# Tracing a minibinder's interface with a MoaD/ThiS family protein

The target is a bacterial MoaD/ThiS family protein.

Target sequence: MKCTIVVELKLFMFLKKHLPKTAAEGKVQLEFEKGATVKDLLSRMGIPVEDDNIIVINGIAYKQNDTTNALELNDGDTIAIFPPIAGGSRLLPDLRR

Starting minibinder: NKKIIIYEKIKKLFQKILDSFKKNGPKGFKANIENLLDIDALAEEVEDEEFQDIISKALIKIILVFSKSKDPEKLEIIFNEILKRLKEAIEKD

Predicted structure:
């Protein structure tokens, strides 16, 4: 019986700064206990829960908000996070390298 | 030229995404999210803010349109528009 879940997180653009240096090409696998939520994932990565990023779960895009943050993660989920489209802060020097 | 190389790589990745859609139906986007990460990484290799801006906005548009419609024909139209804008940006230099 599996008590933990494994998800794959992909961060786009400047959000990649939240990934460990060992993460390849903007992605990381994360292990959580069953019942973990999007909020738990955001907290693990140091992404503020009050931000309004775009969170894509298994191909479905959600706005980051209290409802989305409460969504439960499932084993094998693919999650991608994009900065909001209002942003002009796309080029930080560290994100080029 | 680096922009031309990156343009051609993006064109190939777009075709790969479309081929996956034709083969796998609506599930093709889910299988190709890593191709979008490859495009994002290619944009970081370019030191031209206009070129990067086109790609960044394109990624967000692709995600939002795909989430709502999941229509490969609609995605193909968007991909061609993005490629046109990238080619125009290259030709301005």

All structures and effects on binding described here are computational predictions, and none has been measured.

## Contacts with the target's Ala61 and Lys16

Trial 1. Arginine in place of Ser67 in the binder is expected to lower affinity for the target. In the parent, meaning the best design so far, this helix 3 serine hydrogen-bonds to the backbone of target Ala61. Arginine trades that bond for packing against target Ala61 and Lys63. The binder shifts, and contacts fall away in helix 2, including the salt bridge from its Glu34 to target Lys27. The long side chain probably cannot fit without displacing the binder.

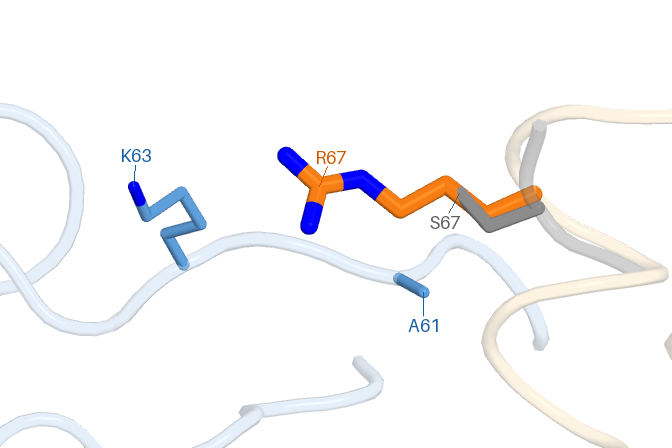
Arginine in place of Ser67 beside target Ala61 and Lys63, with the old binder laid onto the new pose, the old side chain gray, the new one orange and target residues blue. Here and below, any dashes link polar atoms that lie close in one sampled model; the description keeps to bonds found in a majority of the models.

Trial 2. With valine in place of Asp40 and tryptophan in place of Ser67, predicted binding falls sharply. No reliable complex emerges, so we can reason only from the parent. There, Asp40 in helix 2 lies against target Phe12 and Met13, hydrogen-bonds to the Met13 backbone and forms a salt bridge with target Lys16. Valine can supply neither polar interaction, while tryptophan adds bulk at position 67. Either could be responsible.

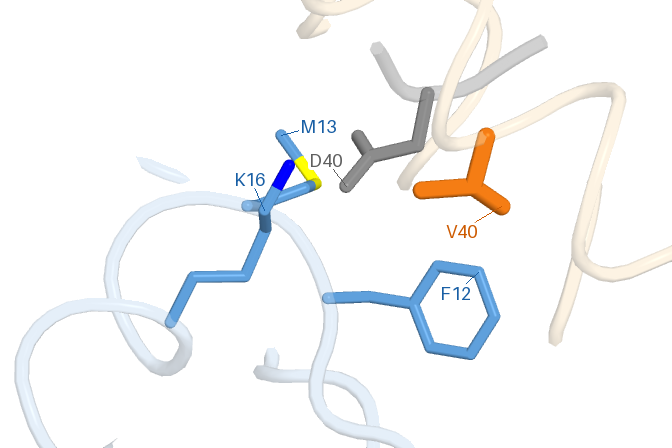
Valine in place of Asp40, with target Phe12, Met13 and Lys16.

Trial 3. Predicted binding to the target, given aspartate in place of Glu44, rises. Both acids form a salt bridge from helix 2 to target Lys16, but aspartate is one methylene shorter and may hold the charge in position with less flexibility. Elsewhere, binder Leu64 gains contact with target Ile85. This variant becomes the parent.

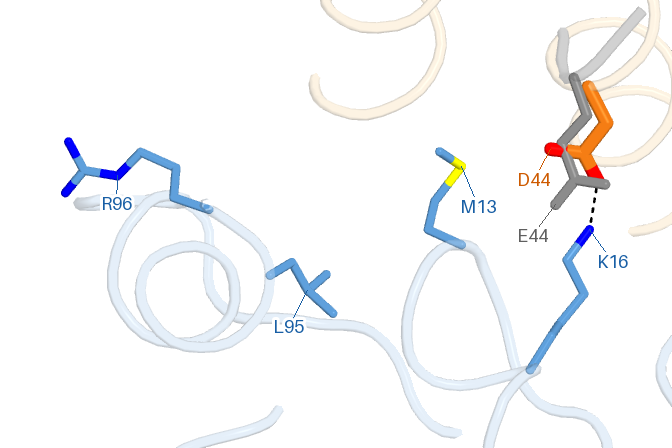
Aspartate in place of Glu44, with target Met13, Lys16, Leu95 and Arg96.

## Packing along helices 2 and 3

Trial 4. For the variant with threonine in place of Ile60, the predicted verdict is an impaired binder. Both side chains reach from helix 3 to target Ile85, but with threonine the binder moves and its Ser67 leaves target Ala61. Threonine keeps isoleucine's branching while being smaller and more polar, which probably suits this hydrophobic neighbor less well.

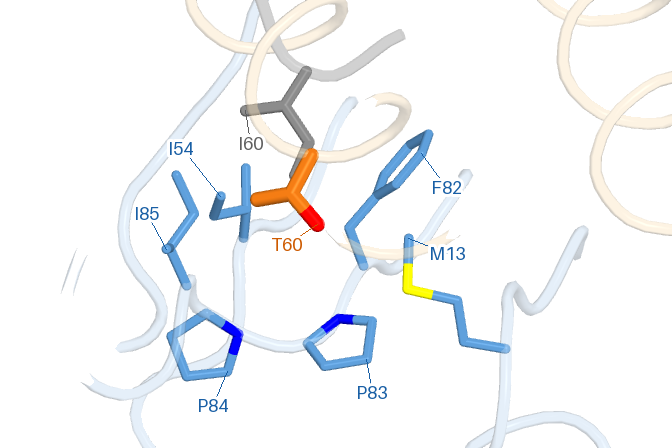
Threonine in place of Ile60, with target Met13, Phe82, Pro83 and Ile85.

Trial 5. The binder with leucine in place of Ala31 is predicted to bind about as avidly as the parent. Neither residue at this helix 2 position makes lasting contact with the target, which likely explains the tolerance. Binder Ser67 recovers its hydrogen bond to target Ala61, while binder Lys30 and Leu64 lose touch with target Asn58 and Ile85, respectively. The parent stays.

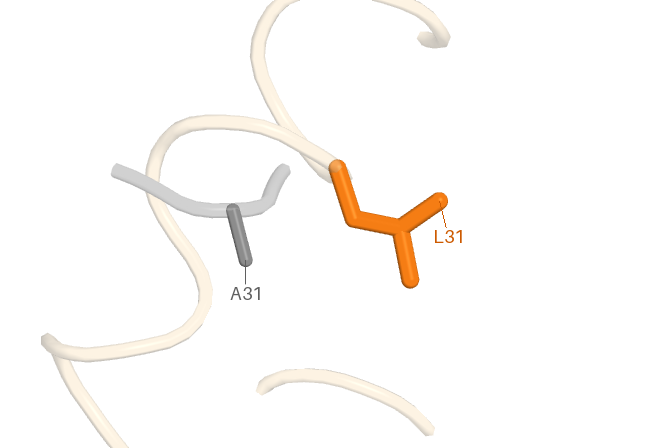
Leucine in place of Ala31, with no target residue close enough to draw.

Trial 6. Valine in place of Phe29, together with isoleucine in place of Leu37, is expected to lower affinity. Locally, little seems amiss: valine rests on target Gly59, which phenylalanine only grazed, and isoleucine keeps leucine's contacts with target Lys10 and Phe12. However, binder Lys30 loses target Asn58, and binder Ile33 loses target Lys10. The new side chains may seat helix 2 less well, though their effects cannot be separated.

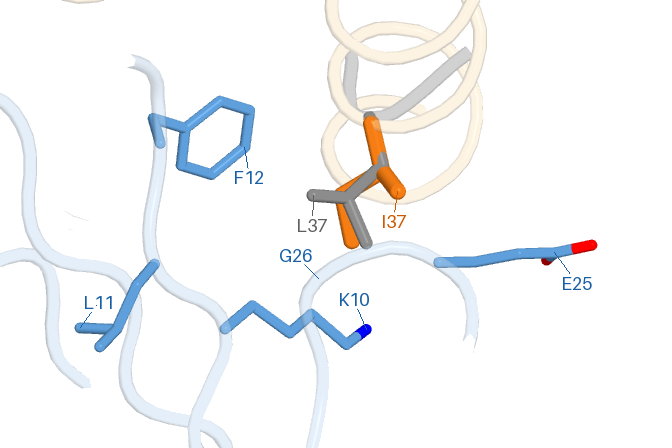
Isoleucine in place of Leu37, with target Lys10, Phe12, Glu25 and Gly26.

Trial 7. With phenylalanines in place of Lys30 and Glu34, and isoleucine in place of Phe66, predicted binding falls steeply. The complex cannot be modelled with confidence. In the parent, Lys30 touches target Asn58, and Glu34 forms salt bridges with target Lys10 and Lys27 despite the like charge of target Glu8 nearby. Aromatic rings seem a poor match for such polar partners. Phe66 has no steady target contact, but replacing it could affect the binder's own packing.

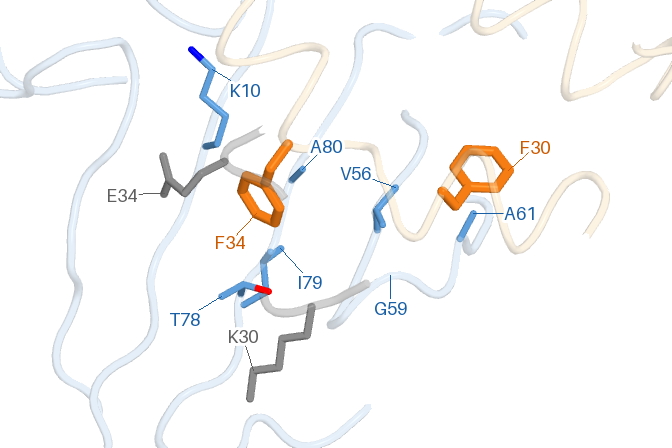
Phenylalanines in place of Lys30 and Glu34, with target Lys10, Val56, Gly59, Thr78 and Ala80.

Trial 8. Given tyrosine in place of Phe21, valine in place of Ile63 and histidine in place of Lys68, predicted binding stays level. Positions 21 and 68 make no sustained target contact before or after. At position 63 in helix 3, the smaller valine gives up target Val56 but retains target Phe82, suggesting that the ring is the more important partner. None of these mutations is kept from this trial.

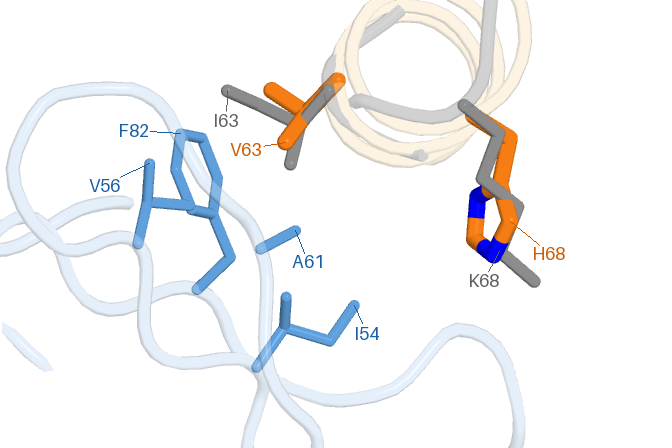
Valine in place of Ile63 and histidine in place of Lys68, with target Ile54, Val56, Ala61 and Phe82.

Trial 9. With tryptophans in place of Ile33 and Asp40, and glutamate in place of Asp44, the predicted verdict is a severely impaired binder. There is no dependable structure to inspect. Glutamate undoes the mutation from trial 3, a large ring replaces the isoleucine lying against target Lys10, and another removes Asp40's salt bridge to target Lys16 and hydrogen bond to target Met13. This trial and trial 2 both lose Asp40, which suggests that it matters, although neither tests it alone.

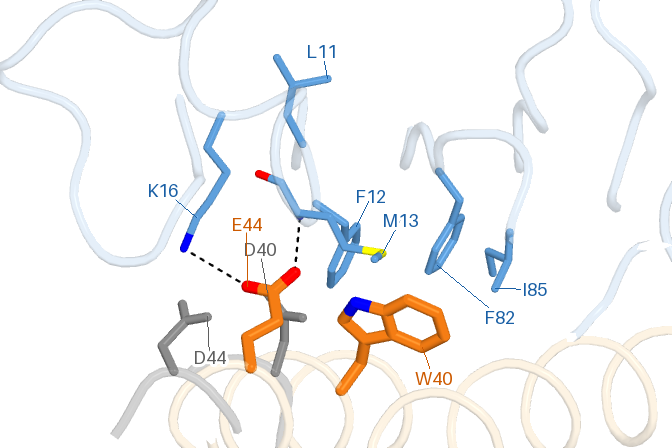
Tryptophan in place of Asp40 and glutamate in place of Asp44, with target Phe12, Met13 and Lys16.

Trial 10. The binder with threonine in place of Ile60 and leucine in place of Ser67 is predicted to bind far less avidly than the parent. Threonine still touches target Ile85, and leucine adds target Ile54 to the Ala61 contact. But the binder changes position, its Ile63 moving from target Val56 to Ile54. Threonine alone cost less on this same parent, so leucine appears to add to the damage. As with arginine, position 67 may lack room.

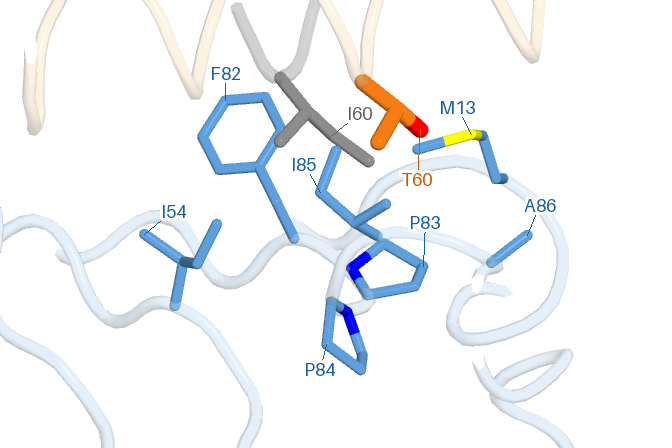
Threonine in place of Ile60, with target Met13, Ile54, Phe82 and Ile85.

## Around the target's Phe12, Met13 and Phe82

Trial 11. Methionine in place of Leu37, together with histidine in place of Lys68, is expected to raise affinity. Methionine preserves the contacts with target Lys10 and Phe12 and extends to the target loop at Gly26 and Lys27, plausibly because it is longer and unbranched. Histidine just brushes target Ala61, where lysine had no steady contact. Methionine is the likelier contributor, but it is never tested alone. Both mutations enter the parent.

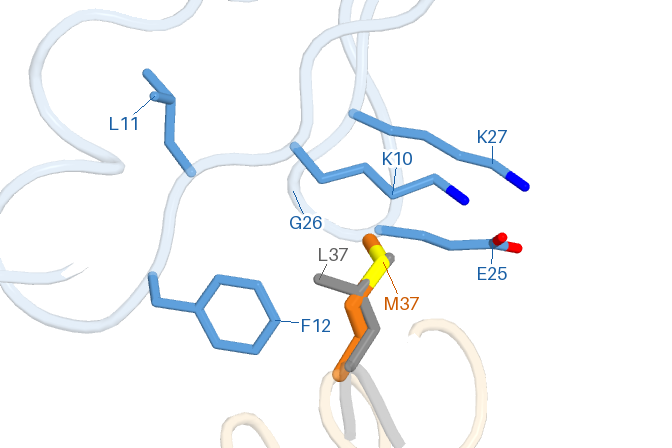
Methionine in place of Leu37, with target Lys10, Phe12, Gly26 and Lys27.

Trial 12. With glutamine in place of Lys23, isoleucine in place of Leu59 and valine in place of Ile63, predicted binding rises. Leucine at position 59 touched only target Met13, whereas isoleucine also meets target Phe12 and Phe82. Valine again keeps Phe82 and releases target Val56, and position 23 in helix 1 stays off the interface. The reshaped helix 3 may fit this hydrophobic patch better, though the credit belongs to the set. All three are carried forward.

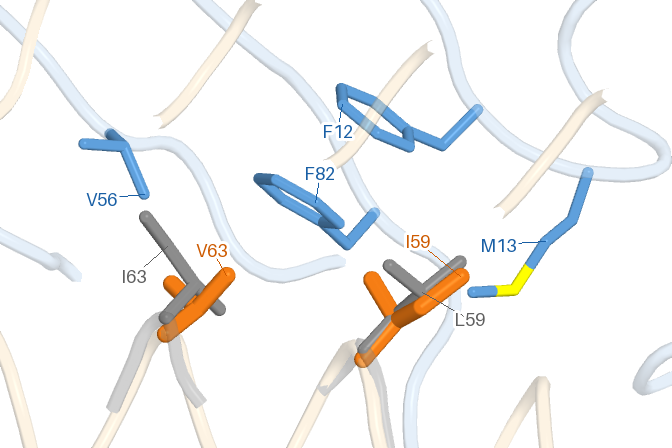
Isoleucine in place of Leu59 and valine in place of Ile63, with target Phe12, Met13, Val56 and Phe82.

Trial 13. Predicted binding of the updated parent, given threonine in place of Ile60, drops. Threonine keeps target Ile85 and gains a hydrogen bond to the backbone of target Pro83, but loses target Met13. Binder Asp40 and Asp44 also lose their salt bridges to target Arg90, and binder Ile33 parts from target Ala80. A new hydrogen bond apparently cannot repay the lost packing and charge pairing.

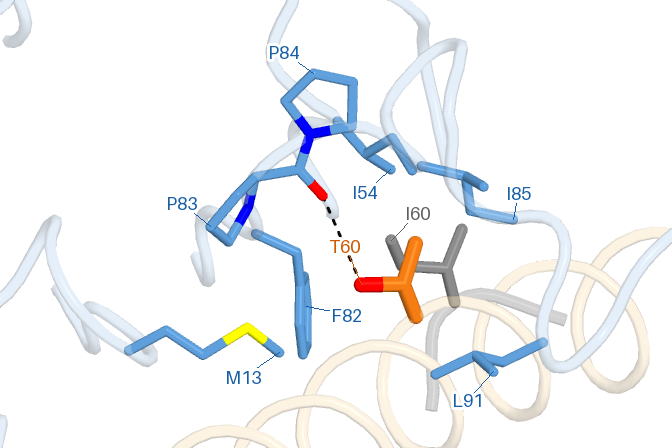
Threonine in place of Ile60, with target Met13, Pro83 and Ile85.

## The target's loops and neighboring strands

Trial 14. For the variant with tyrosine in place of Lys30, the predicted verdict is an impaired binder. Lysine lightly touches target Lys10, Asn58 and Thr78, while tyrosine settles against target Gly59 instead. These contacts do not clearly explain the decline, although a flexible polar side chain may suit the spot better than a ring.

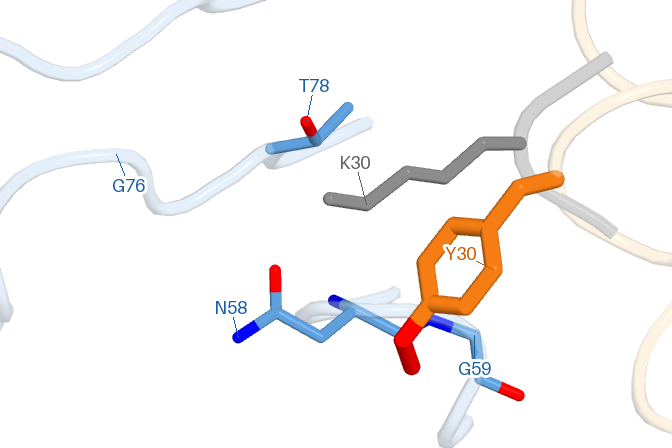
Tyrosine in place of Lys30, with target Asn58, Gly59 and Thr78.

Trial 15. The binder with aspartate in place of Ala43 and glutamine in place of Val63 is predicted to bind much less avidly than the parent. Glutamine reaches target Val56 as well as Phe82, but brings a polar amide into hydrophobic surroundings. Aspartate loses alanine's faint contact with target Arg90 and forms no salt bridge. Arg90 also loses its salt bridges to binder Asp40 and Asp44 and its hydrogen bond to binder Ser56. Both mutations could contribute.

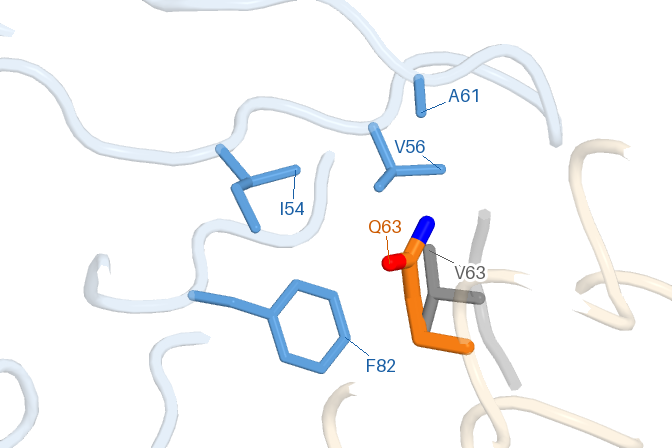
Glutamine in place of Val63, with target Ile54, Val56, Ala61 and Phe82.

Trial 16. Asparagine in place of Gln52, together with methionine in place of Ile60, is expected to lower affinity. Position 52 merely exchanges a glancing contact with target Arg90 for one with target Leu91. Methionine holds on to target Met13 but swaps target Ile85 for Phe82. Hydrophobicity alone may therefore be insufficient at position 60, although asparagine could share the blame.

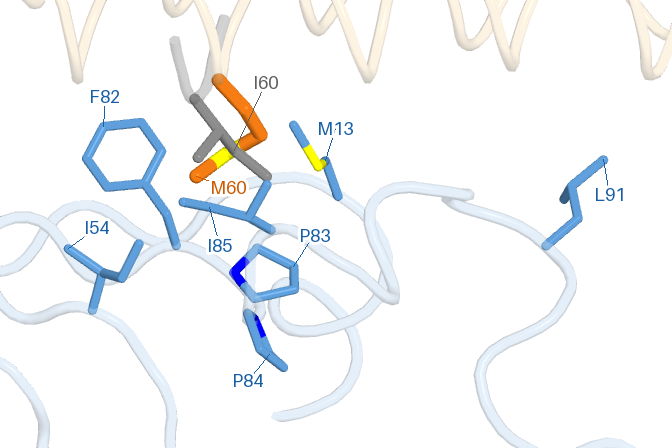
Methionine in place of Ile60, with target Met13, Phe82, Pro83 and Ile85.

Trial 17. With leucine in place of Ala41 and glycine in place of Ala58, predicted binding rises. Leucine reaches from helix 2 to target Glu25, which alanine did not, presumably lying against the nonpolar part of that residue. Position 58 has no steady target contact either way. Binder Lys30 and Ile60 gain packing with target Asn58 and Pro83, respectively, while binder Glu34 and Met37 let go of target Lys27, and binder Ile59 leaves target Phe12. Leucine offers the more direct explanation, but the mutations are tested only together. Both are kept.

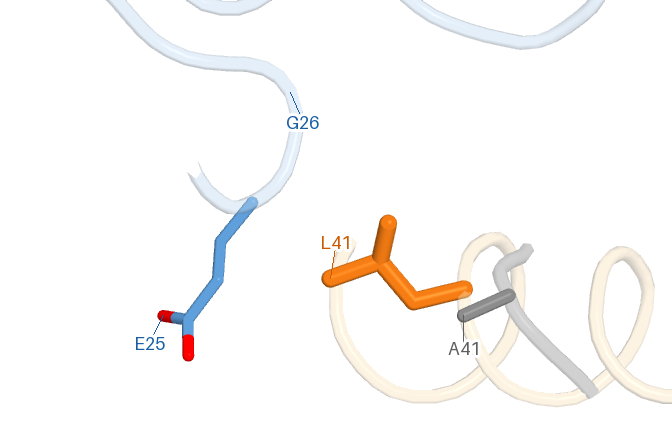
Leucine in place of Ala41, with target Glu25 and Gly26.

## The interface as a whole

The best design combines the mutations from trials 3, 11, 12 and 17. Its interface is modelled with confidence, and it is predicted to bind far better than the starting minibinder.

Final sequence: NKKIIIYEKIKKLFQKILDSFKQNGPKGFKANIENLMDIDLLADEVEDEEFQDIISKGIIKIVLVFSHSKDPEKLEIIFNEILKRLKEAIEKD

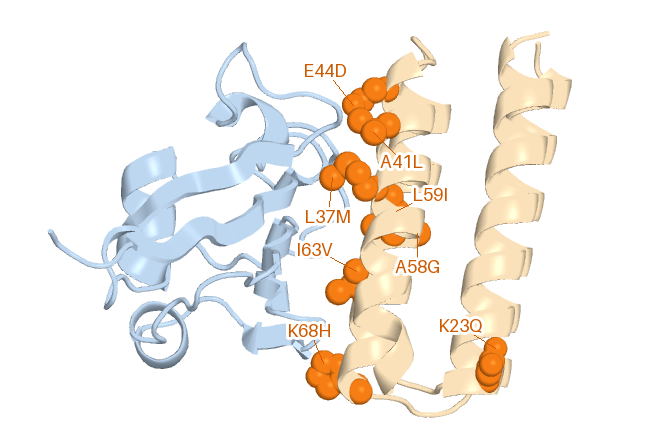
The final complex, with the target pale blue, the binder pale orange and side chains that differ from the start shown as orange spheres.

The predictions favor hydrophobic binder side chains over the target's Phe12, Met13, Phe82 and Ile85: Ile33, Leu36 and Met37 from helix 2, and Ile59, Ile60 and Val63 from helix 3. Shape appears to matter, particularly at position 60, where no variant tried matches isoleucine. Binder Met37 and Leu41 extend the packing to the target loop at Glu25 and Gly26.

Around this patch, the predictions favor short acids at binder positions 40 and 44, paired with target Lys16 and Arg90, with Asp40 also hydrogen-bonding to the backbone of target Met13. Binder Ser56 offers a hydrogen bond to target Arg90, and binder Glu34 pairs with target Lys10.

The changes to avoid, on these predictions, are a larger side chain at binder position 67, an aromatic ring at 30 and threonine at 60. On weaker evidence from combined mutations, the same goes for a polar residue at 63 and hydrophobic replacements for Glu34 or Asp40.